# Reading a helical minibinder's interface with an ACT domain protein

The starting design is an 85-residue minibinder that rests its first two helices against its target, an ACT domain-containing protein. Helix 1 crosses the target's strands and reaches the beginning of a target helix, while the connecting loop and helix 2 lie along that helix and the segment after it.

Target sequence: MRDVSIELKPHPGELARVTSILAQHHVTLRAGTALVVGGRIVARFVPSNIEAARRALDSASVRFEEGEIVPVLLESRAGEMAMLSTRLAEGGVNVRAIYLTGTAGPLLELAVVPDNVQKARRVLEHAAV

Starting design: SNEFHDQLDAGLNFLIDLLADDIEEVKNDPSYKIKRVYDVLLQFVQIRLRQLRAIPKKSKKQKKLLKKFEKYEKKFEKEIERLSQ

A model of the two together, with the target as the first chain:
Amino acid sequence: MRDVSIELKPHPGELARVTSILAQHHVTLRAGTALVVGGRIVARFVPSNIEAARRALDSASVRFEEGEIVPVLLESRAGEMAMLSTRLAEGGVNVRAIYLTGTAGPLLELAVVPDNVQKARRVLEHAAV
Amino acid sequence: SNEFHDQLDAGLNFLIDLLADDIEEVKNDPSYKIKRVYDVLLQFVQIRLRQLRAIPKKSKKQKKLLKKFEKYEKKFEKEIERLSQ
Repeated sequence: MRDVSIELKPHPGELARVTSILAQHHVTLRAGTALVVGGRIVARFVPSNIEAARRALDSASVRFEEGEIVPVLLESRAGEMAMLSTRLAEGGVNVRAIYLTGTAGPLLELAVVPDNVQKARRVLEHAAV
Repeated sequence: SNEFHDQLDAGLNFLIDLLADDIEEVKNDPSYKIKRVYDVLLQFVQIRLRQLRAIPKKSKKQKKLLKKFEKYEKKFEKEIERLSQ
């Protein structure tokens, strides 16, 4: 599972433009988030078809990066995010983004987008415990 | 420490608000682009509403968000209907 991340230009309407490009190319989106990173707005989308998203964004000359998602299931209770963050930090995992992608019954499904996917998978292998 | 990192739960809220504001900047291009942008925006609002409605004991903030996004849903459904005629 992968996402696309787009650093928005500092112009009104840039998110609407990017969203319109994806929609016009029939790119189905399963999830999305927007975050401020270093004073810049970064939008992330999880497309159902990553190749369709690449084609759409490339055809419109939209600059983007891809991230590999490490999925994590958490209970929706206080302290679960603290525990996750602590495990990642103690494991030396640098995380580019963490965001909600859905639910699985009573559980929250999160996308963890790390710089080192192999390290992140190892540290998070016991996340269900 | 993790309570102020509620940014995880707020990221979709921020995306929705940002896209809603952006539509106001581009709505003078009313063709298929605006309707399709509203379609995506409505989809994310409905995802967020499902998440909020699943919370059994909502905080004051969560109740405010629920009312806000219910208003968004009605507004965007109305705009999509107008643009489909």

Binder Leu8, Phe14, Leu15, Leu18, Leu19 and Phe44 form a hydrophobic face, and binder Gly11, Asp22 and Gln43 hydrogen-bond to the target's backbone. All structures and binding effects described here are predictions from a model, not experimental findings. Each trial makes replacements in the template, the best design so far, and is compared with it.

## The middle of the interface

Problem 1. How does the design fare with Leu15→Met, Leu19→Tyr and Val26→His in helix 1, plus Val37→Gln in helix 2?

Solution. Computed binding goes down sharply, and the template stays. In the template, binder Leu15 sits against target Leu15, Phe45 and the Gly32–Ala34 strand, while binder Leu19, Val26 and Val37 gather around target Ala16. The variant cannot be placed reliably. Larger side chains may crowd the target helix, but this trial singles out none of them.

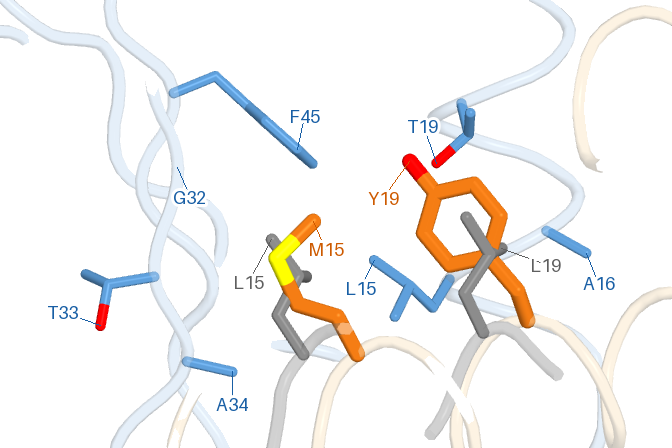
Leu15→Met and Leu19→Tyr are overlaid on the template's pose near target Leu15, Thr19 and Phe45, with old side chains gray, new ones orange and target residues blue. Here and below, any dashes link polar atoms that lie close in one sampled model; the text counts only contacts that most of the models share.

Problem 2. What follows from Gln43→Ile and Ile47→Glu in helix 2?

Solution. The variant comes out far behind in the prediction, with no dependable binding arrangement. Binder Gln43 hydrogen-bonds to the backbone of target Leu29, which an isoleucine side chain cannot do. Binder Ile47 only grazes target Arg30, and placing an opposite charge there does not rescue the pair. Either replacement could be responsible.

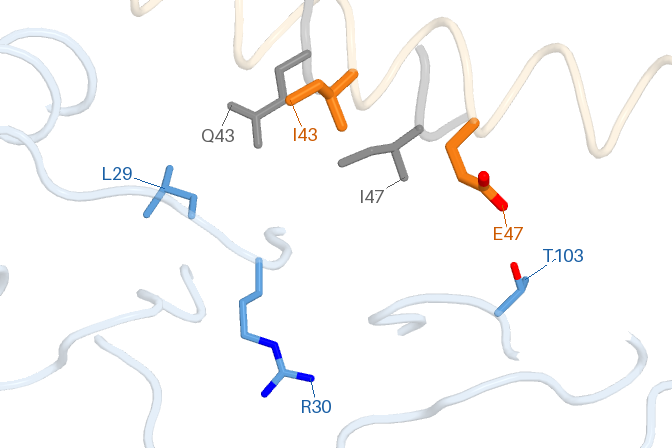
Gln43→Ile and Ile47→Glu appear with target Leu29, Arg30 and Thr103.

Problem 3. What does Leu19→Tyr do alone?

Solution. By the model, the design is much less likely to bind. The leucine fits against target Leu15, Ala16 and Thr19, whereas the tyrosine variant finds no convincing position. A large, rigid ring probably lacks room against this helix. This replacement could by itself account for trial 1, though its companions there are not thereby shown harmless.

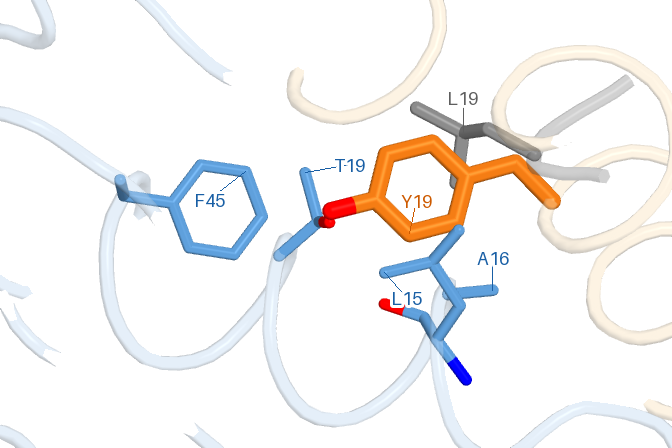
Leu19→Tyr is overlaid on the template's pose beside target Leu15, Ala16 and Thr19.

Problem 4. How does Val37→Ala, in helix 2, compare?

Solution. Computed binding goes up, and this variant becomes the template. Valine touches target Ala16 and Ser20; alanine keeps only Ala16. Binder Asp22 loses its packing against that residue, but binder Val26 now meets target Pro12 and Gly13, and binder Tyr32 hydrogen-bonds to the backbone of that proline. The smaller side chain may let this end of the binder settle against the target loop.

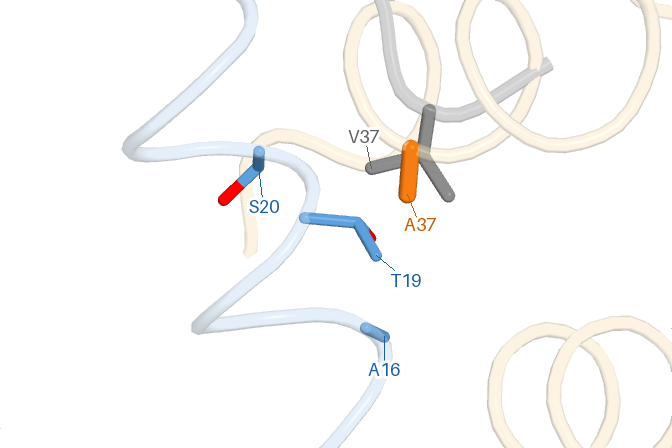
Val37→Ala is shown with target Ala16, Thr19 and Ser20.

## Along helix 1 and its neighbors

Problem 5. What happens with Leu8→Gly and Asp22→Phe in helix 1, Tyr32→His in the loop and Gln43→Tyr in helix 2?

Solution. The prediction puts this variant far behind and cannot locate it with confidence. Glycine removes the side chain that meets target Met81, Tyr99 and Leu110. Phenylalanine cannot reproduce the hydrogen bonds from binder Asp22 to the target backbone at Gly13–Ala16, and the bond from binder Tyr32 to target Pro12 is also at risk. Binder Gln43 makes only slight contact in this template. The individual costs cannot be separated.

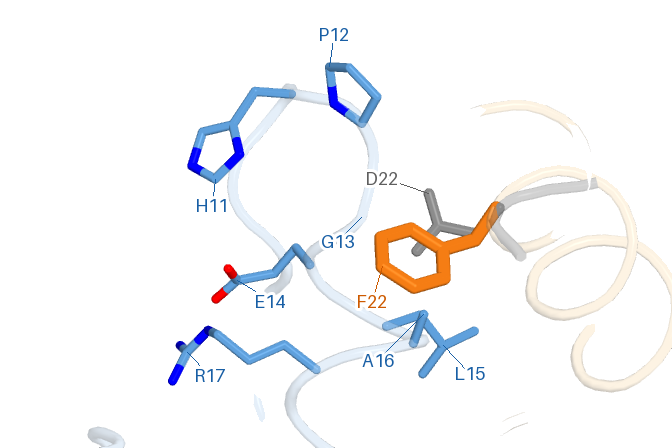
Asp22→Phe is overlaid on the template's pose beside target His11 through Arg17.

Problem 6. What is the effect of Phe14→Val in helix 1?

Solution. Computed binding stays about level, so the template keeps phenylalanine. The ring spans target Ala34, Leu35, Val36 and Ile41, while valine reaches only Ala34. Contacts from binder Leu18 to target Leu15 and from binder Lys33 to target Gln24 also disappear. The ring apparently contributes less than its broad footprint suggests.

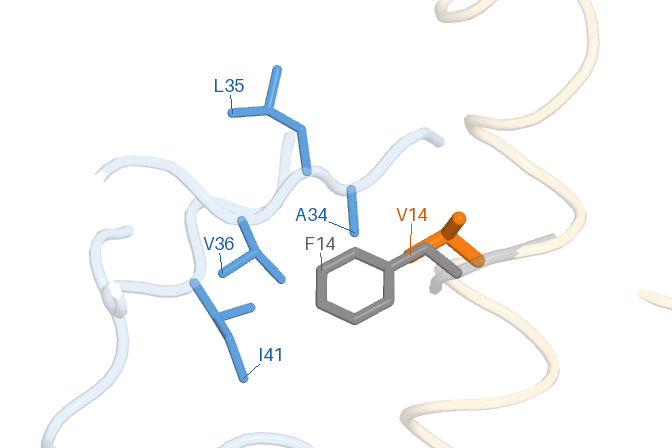
Phe14→Val is drawn with target Ala34, Leu35, Val36 and Ile41.

Problem 7. Where do Phe4→Val in helix 1 and Arg36→Gly in helix 2 leave the design?

Solution. It comes out ahead in the prediction, and both replacements enter the template. Binder Phe4 lies against target Met81, Ser85 and Ile98; valine keeps Met81 and meets target Ser76 and Leu108 instead. Binder Leu8 also gains contact with target Leu100. Glycine gives up most of the arginine's contact with target Ser20 and Ala23. Less bulk may help the helices seat, but neither replacement can take the credit alone.

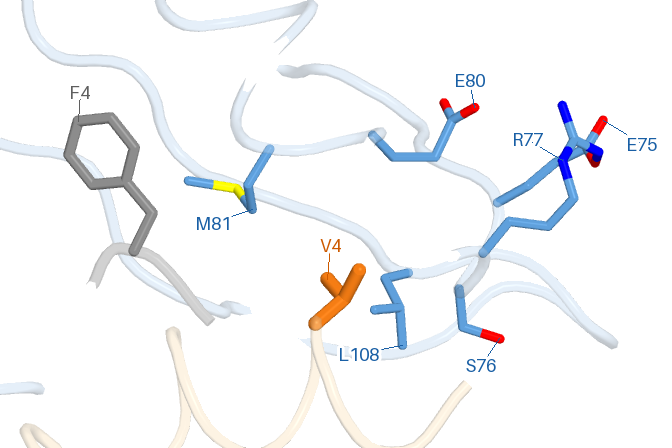
Phe4→Val appears near target Ser76, Met81 and Leu108, with the old binder overlaid on the new pose.

Problem 8. What results from Asp9→Thr and Leu18→Tyr in helix 1, Lys33→Asp in the loop and Phe44→Leu in helix 2?

Solution. The model rates this variant more likely to bind, and all four replacements are carried forward. Binder Thr9 touches target Leu100, where aspartate has no lasting contact. Binder Tyr18 keeps the leucine's partners, target Leu15 and Ile41, and extends to target Leu8. Binder Asp33 rests against target Ser20 and hydrogen-bonds to target Gln24, in place of a backbone bond to Ser20.

Binder Leu44 surrenders most of the phenylalanine's packing on target Leu29, Ala31, Gly32 and Phe45. Meanwhile binder Ile47 reaches target Leu29, and binder Leu8 gains a backbone hydrogen bond with target Leu100. The gains seem to outweigh the losses, though each replacement's share is unknown.

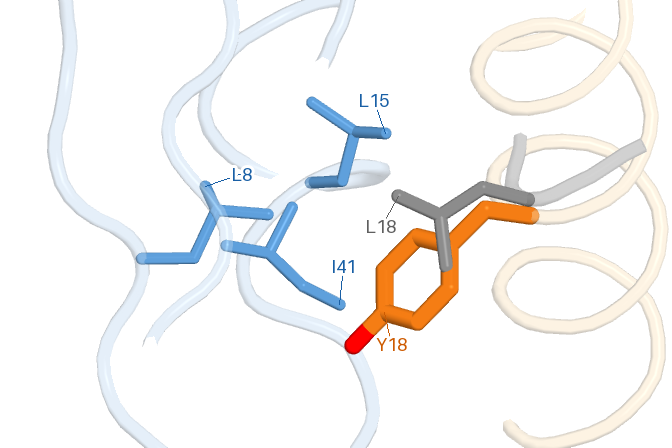
Leu18→Tyr is shown with target Leu8, Leu15 and Ile41.

## Across the target's strands

Problem 9. How do Phe14→Ala in helix 1 and Asp39→Glu in helix 2 affect the design?

Solution. The prediction is essentially a tie, and the template stands. Alanine loses the ring's contacts with target Ala34 and Ile41, and binder Tyr18 leaves target Leu8, while binder Leu12 picks up target Gly32. Either acid at binder position 39 merely brushes target Ala23. As in trial 6, the ring at position 14 looks dispensable.

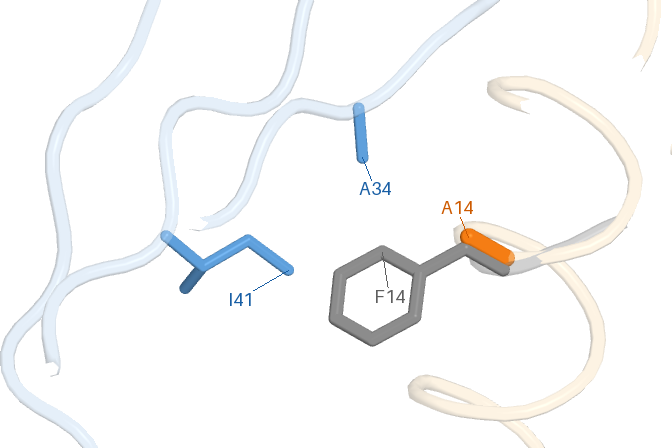
Phe14→Ala appears beside target Ala34 and Ile41.

Problem 10. What about His5→Gln and Gly11→Ile in helix 1, with Asp39→Tyr and Leu44→Tyr in helix 2?

Solution. Computed binding goes down. Binder Ile11 keeps the backbone hydrogen bond with target Ala34 and adds contact with target Thr33 and Leu35. Binder Tyr44 recovers the packing of the original phenylalanine and hydrogen-bonds to the backbone of target Ala31, while binder Gln5 and Tyr39 hardly engage.

However, binder Leu8 loses its bond with target Leu100, binder Val4 leaves target Met81, and binder Phe14 leaves target Ile41. A side chain at position 11 may displace helix 1, so that local gains carry a cost elsewhere.

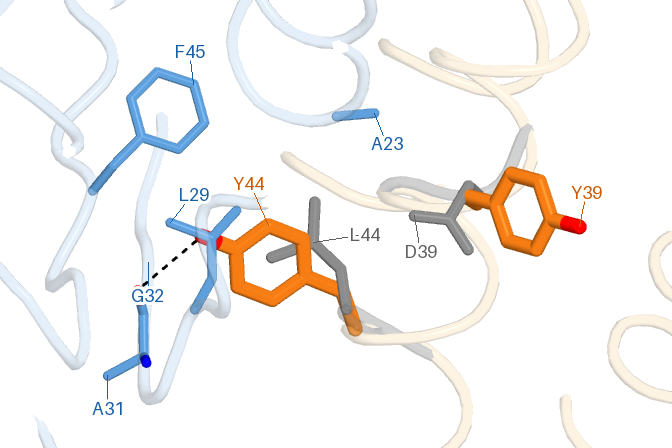
Leu44→Tyr and Asp39→Tyr are drawn with target Ala23, Leu29, Ala31 and Phe45.

Problem 11. How does the design respond to His5→Gln, Leu8→Val and Val26→Ile in helix 1, plus Tyr32→Glu in the loop?

Solution. It is about as likely to bind, by the model, and nothing is carried forward. Binder Val8 retains the hydrophobic patch of target Met81, Tyr99, Leu100 and Leu110, along with the backbone bond. Binder Gln5 and Ile26 also keep their predecessors' partners. Binder Glu32 trades the hydrogen bond to target Pro12 for a salt bridge with target Arg17. Largely preserved packing plausibly explains the tie.

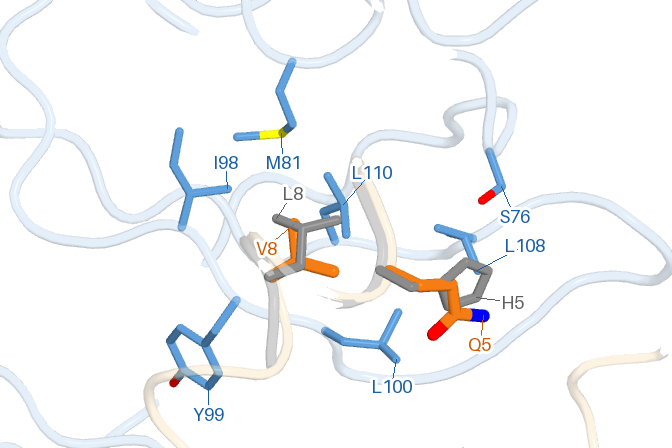
Leu8→Val and His5→Gln appear with target Met81, Tyr99, Leu100, Leu108 and Leu110.

Problem 12. What comes of Leu8→Phe and Gly11→Leu in helix 1, Tyr32→Thr in the loop and Ala37→Glu in helix 2?

Solution. This set comes out far behind in the prediction. Binder Phe8 touches target Met81, Ile98 and Leu110 but loses Tyr99 and Leu100, backbone bond included. Binder Leu11 meets target Leu35 and lacks the bond with target Ala34. Binder Thr32 makes no lasting contact, and Glu37 puts a larger, charged side chain against target Ala16. Bulk at positions 8 and 11 may hold the two backbones apart, although no single cause is isolated.

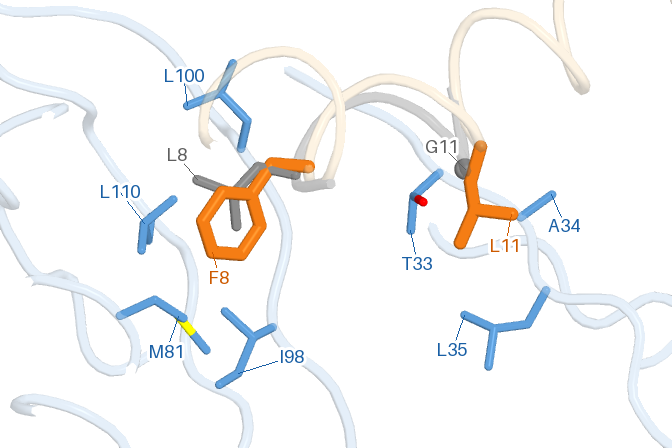
Leu8→Phe and Gly11→Leu are shown with target Ala34, Leu35, Met81 and Leu100.

Problem 13. How do His5→Thr, Phe14→Val and Leu19→Glu in helix 1 fare together with Gln51→Tyr in helix 2?

Solution. Computed binding hardly moves, and the template is unchanged. Binder Thr5 and Val14 make only glancing contacts, while binder Tyr51 adds hydrogen bonds to the backbone of target Leu100 and Thr101. Binder Glu19 still lies against target Leu15 and Thr19, and hydrogen-bonds to that threonine and the backbone of target Ala16. Gains may offset losses. Tolerance of flexible glutamate suggests that tyrosine's difficulty at position 19 is shape more than polarity.

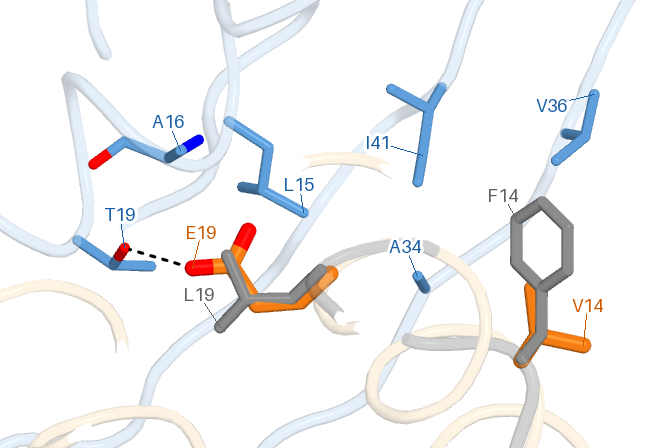
Leu19→Glu and Phe14→Val appear with target Leu15, Ala16, Thr19, Ala34 and Val36.

Problem 14. What is the outcome of His5→Val, Gly11→Tyr and Ile23→Leu in helix 1, with Asp39→Phe in helix 2?

Solution. The model finds the variant less likely to bind. Binder Val5 keeps target Leu108, binder Leu23 meets target Ala16, and binder Phe39 has no steady partner. Binder Tyr11 touches target Leu35, but the backbone bonds with target Ala34 and Leu100 vanish, as does the contact from binder Thr9. This again suggests that helix 1 needs the close approach glycine allows.

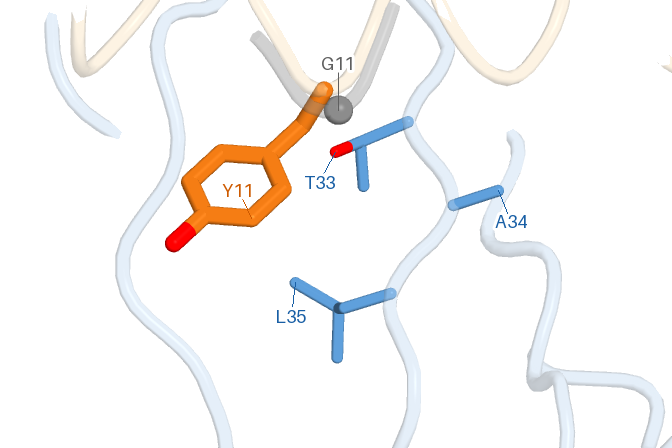
Gly11→Tyr is drawn beside target Thr33, Ala34 and Leu35.

## The binder's loop and the start of the target helix

Problem 15. What do the loop replacements Tyr32→Glu and Asp33→Met do?

Solution. The variant draws roughly level in the prediction and is not kept. Binder Glu32 loses the tyrosine's contacts with target Pro12, Gly13 and Arg17, and the salt bridge of trial 11 does not recur. Binder Met33 gives up the bond to target Gln24, but lies against target Ala16 and Ser20 and bonds to that serine through its own backbone. The loop seems to accept several chemistries.

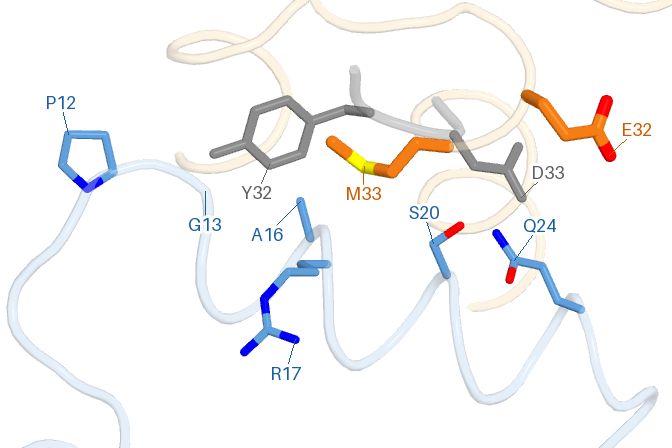
Asp33→Met and Tyr32→Glu appear with target Pro12, Ala16, Arg17, Ser20 and Gln24.

Problem 16. How does Asp22→Asn, in helix 1, compare?

Solution. Computed binding is about the same, so aspartate stays. Binder Asp22 hydrogen-bonds to the backbone of target Gly13–Ala16, where the first turn of a helix exposes its NH groups. Asparagine keeps the bonds to target Glu14, Leu15 and Ala16, though binder Glu25 loses touch with target Pro12. A compact hydrogen-bond acceptor capping the helix appears to matter more than negative charge.

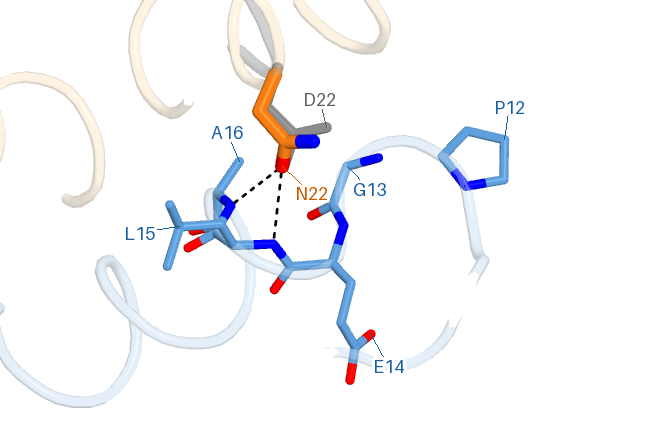
Asp22→Asn is shown with target Pro12 through Ala16.

Problem 17. What follows from Gly11→Trp and Asp22→His, both in helix 1?

Solution. Computed binding goes down steeply, and the model offers no trustworthy placement. Tryptophan puts a very large side chain where glycine bonds closely with target Ala34. Histidine probably cannot match the geometry of aspartate at target Gly13–Ala16. Either or both could explain the loss.

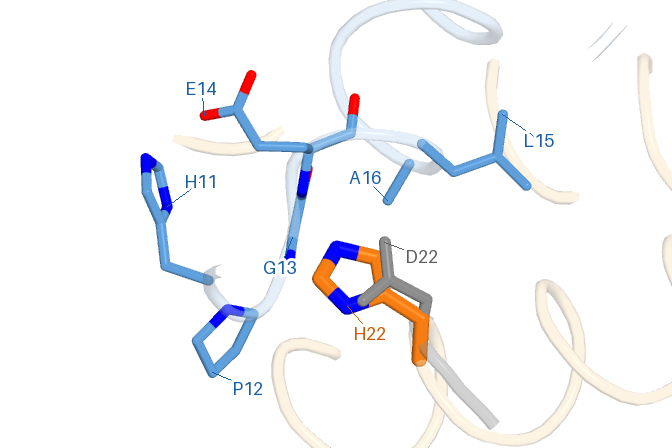
Asp22→His is overlaid on the template's pose beside target His11 through Ala16.

## The whole interface

The best design is the template from trial 8, which comes out far ahead of the start in the prediction and has a confidently modelled interface. It carries Phe4→Val, Asp9→Thr, Leu18→Tyr, Lys33→Asp, Arg36→Gly, Val37→Ala and Phe44→Leu.

Final design: SNEVHDQLTAGLNFLIDYLADDIEEVKNDPSYDIKGAYDVLLQLVQIRLRQLRAIPKKSKKQKKLLKKFEKYEKKFEKEIERLSQ

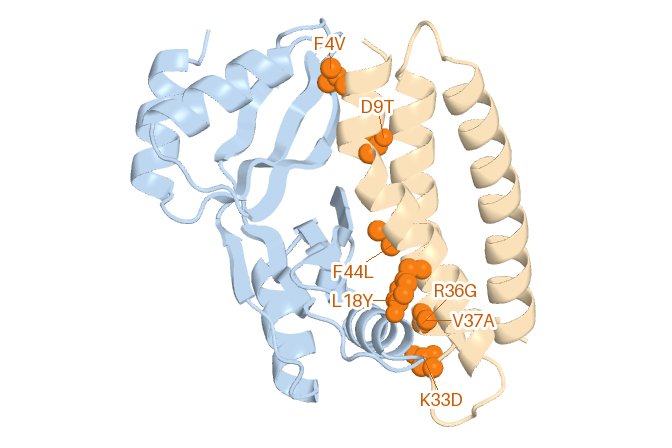
The final complex shows the target in pale blue and the binder in pale orange, with side chains that differ from the start as orange spheres.

The predictions favor a binder whose first helix lies close against the target's strands. That means leucine or valine at binder position 8 for the patch around target Leu100, and glycine at 11 opposite target Ala34. Every variant with a larger residue at 11 falls behind, although none tests that change alone. Binder Leu15 and Tyr18 continue the hydrophobic face.

Against the target helix, the predictions favor aspartate or asparagine at binder position 22 as a cap, leucine or perhaps glutamate at 19, and a small alanine at 37. Binder Gln43 and Ile47 are best kept as a pair beside target Leu29 and Arg30, while binder positions 5, 14, 32, 33 and 39 allow more variety. The model disfavors tyrosine at 19 and, on the evidence of combined replacements, bulk at 11, rings at 22, glycine or phenylalanine at 8, and long polar side chains at 37.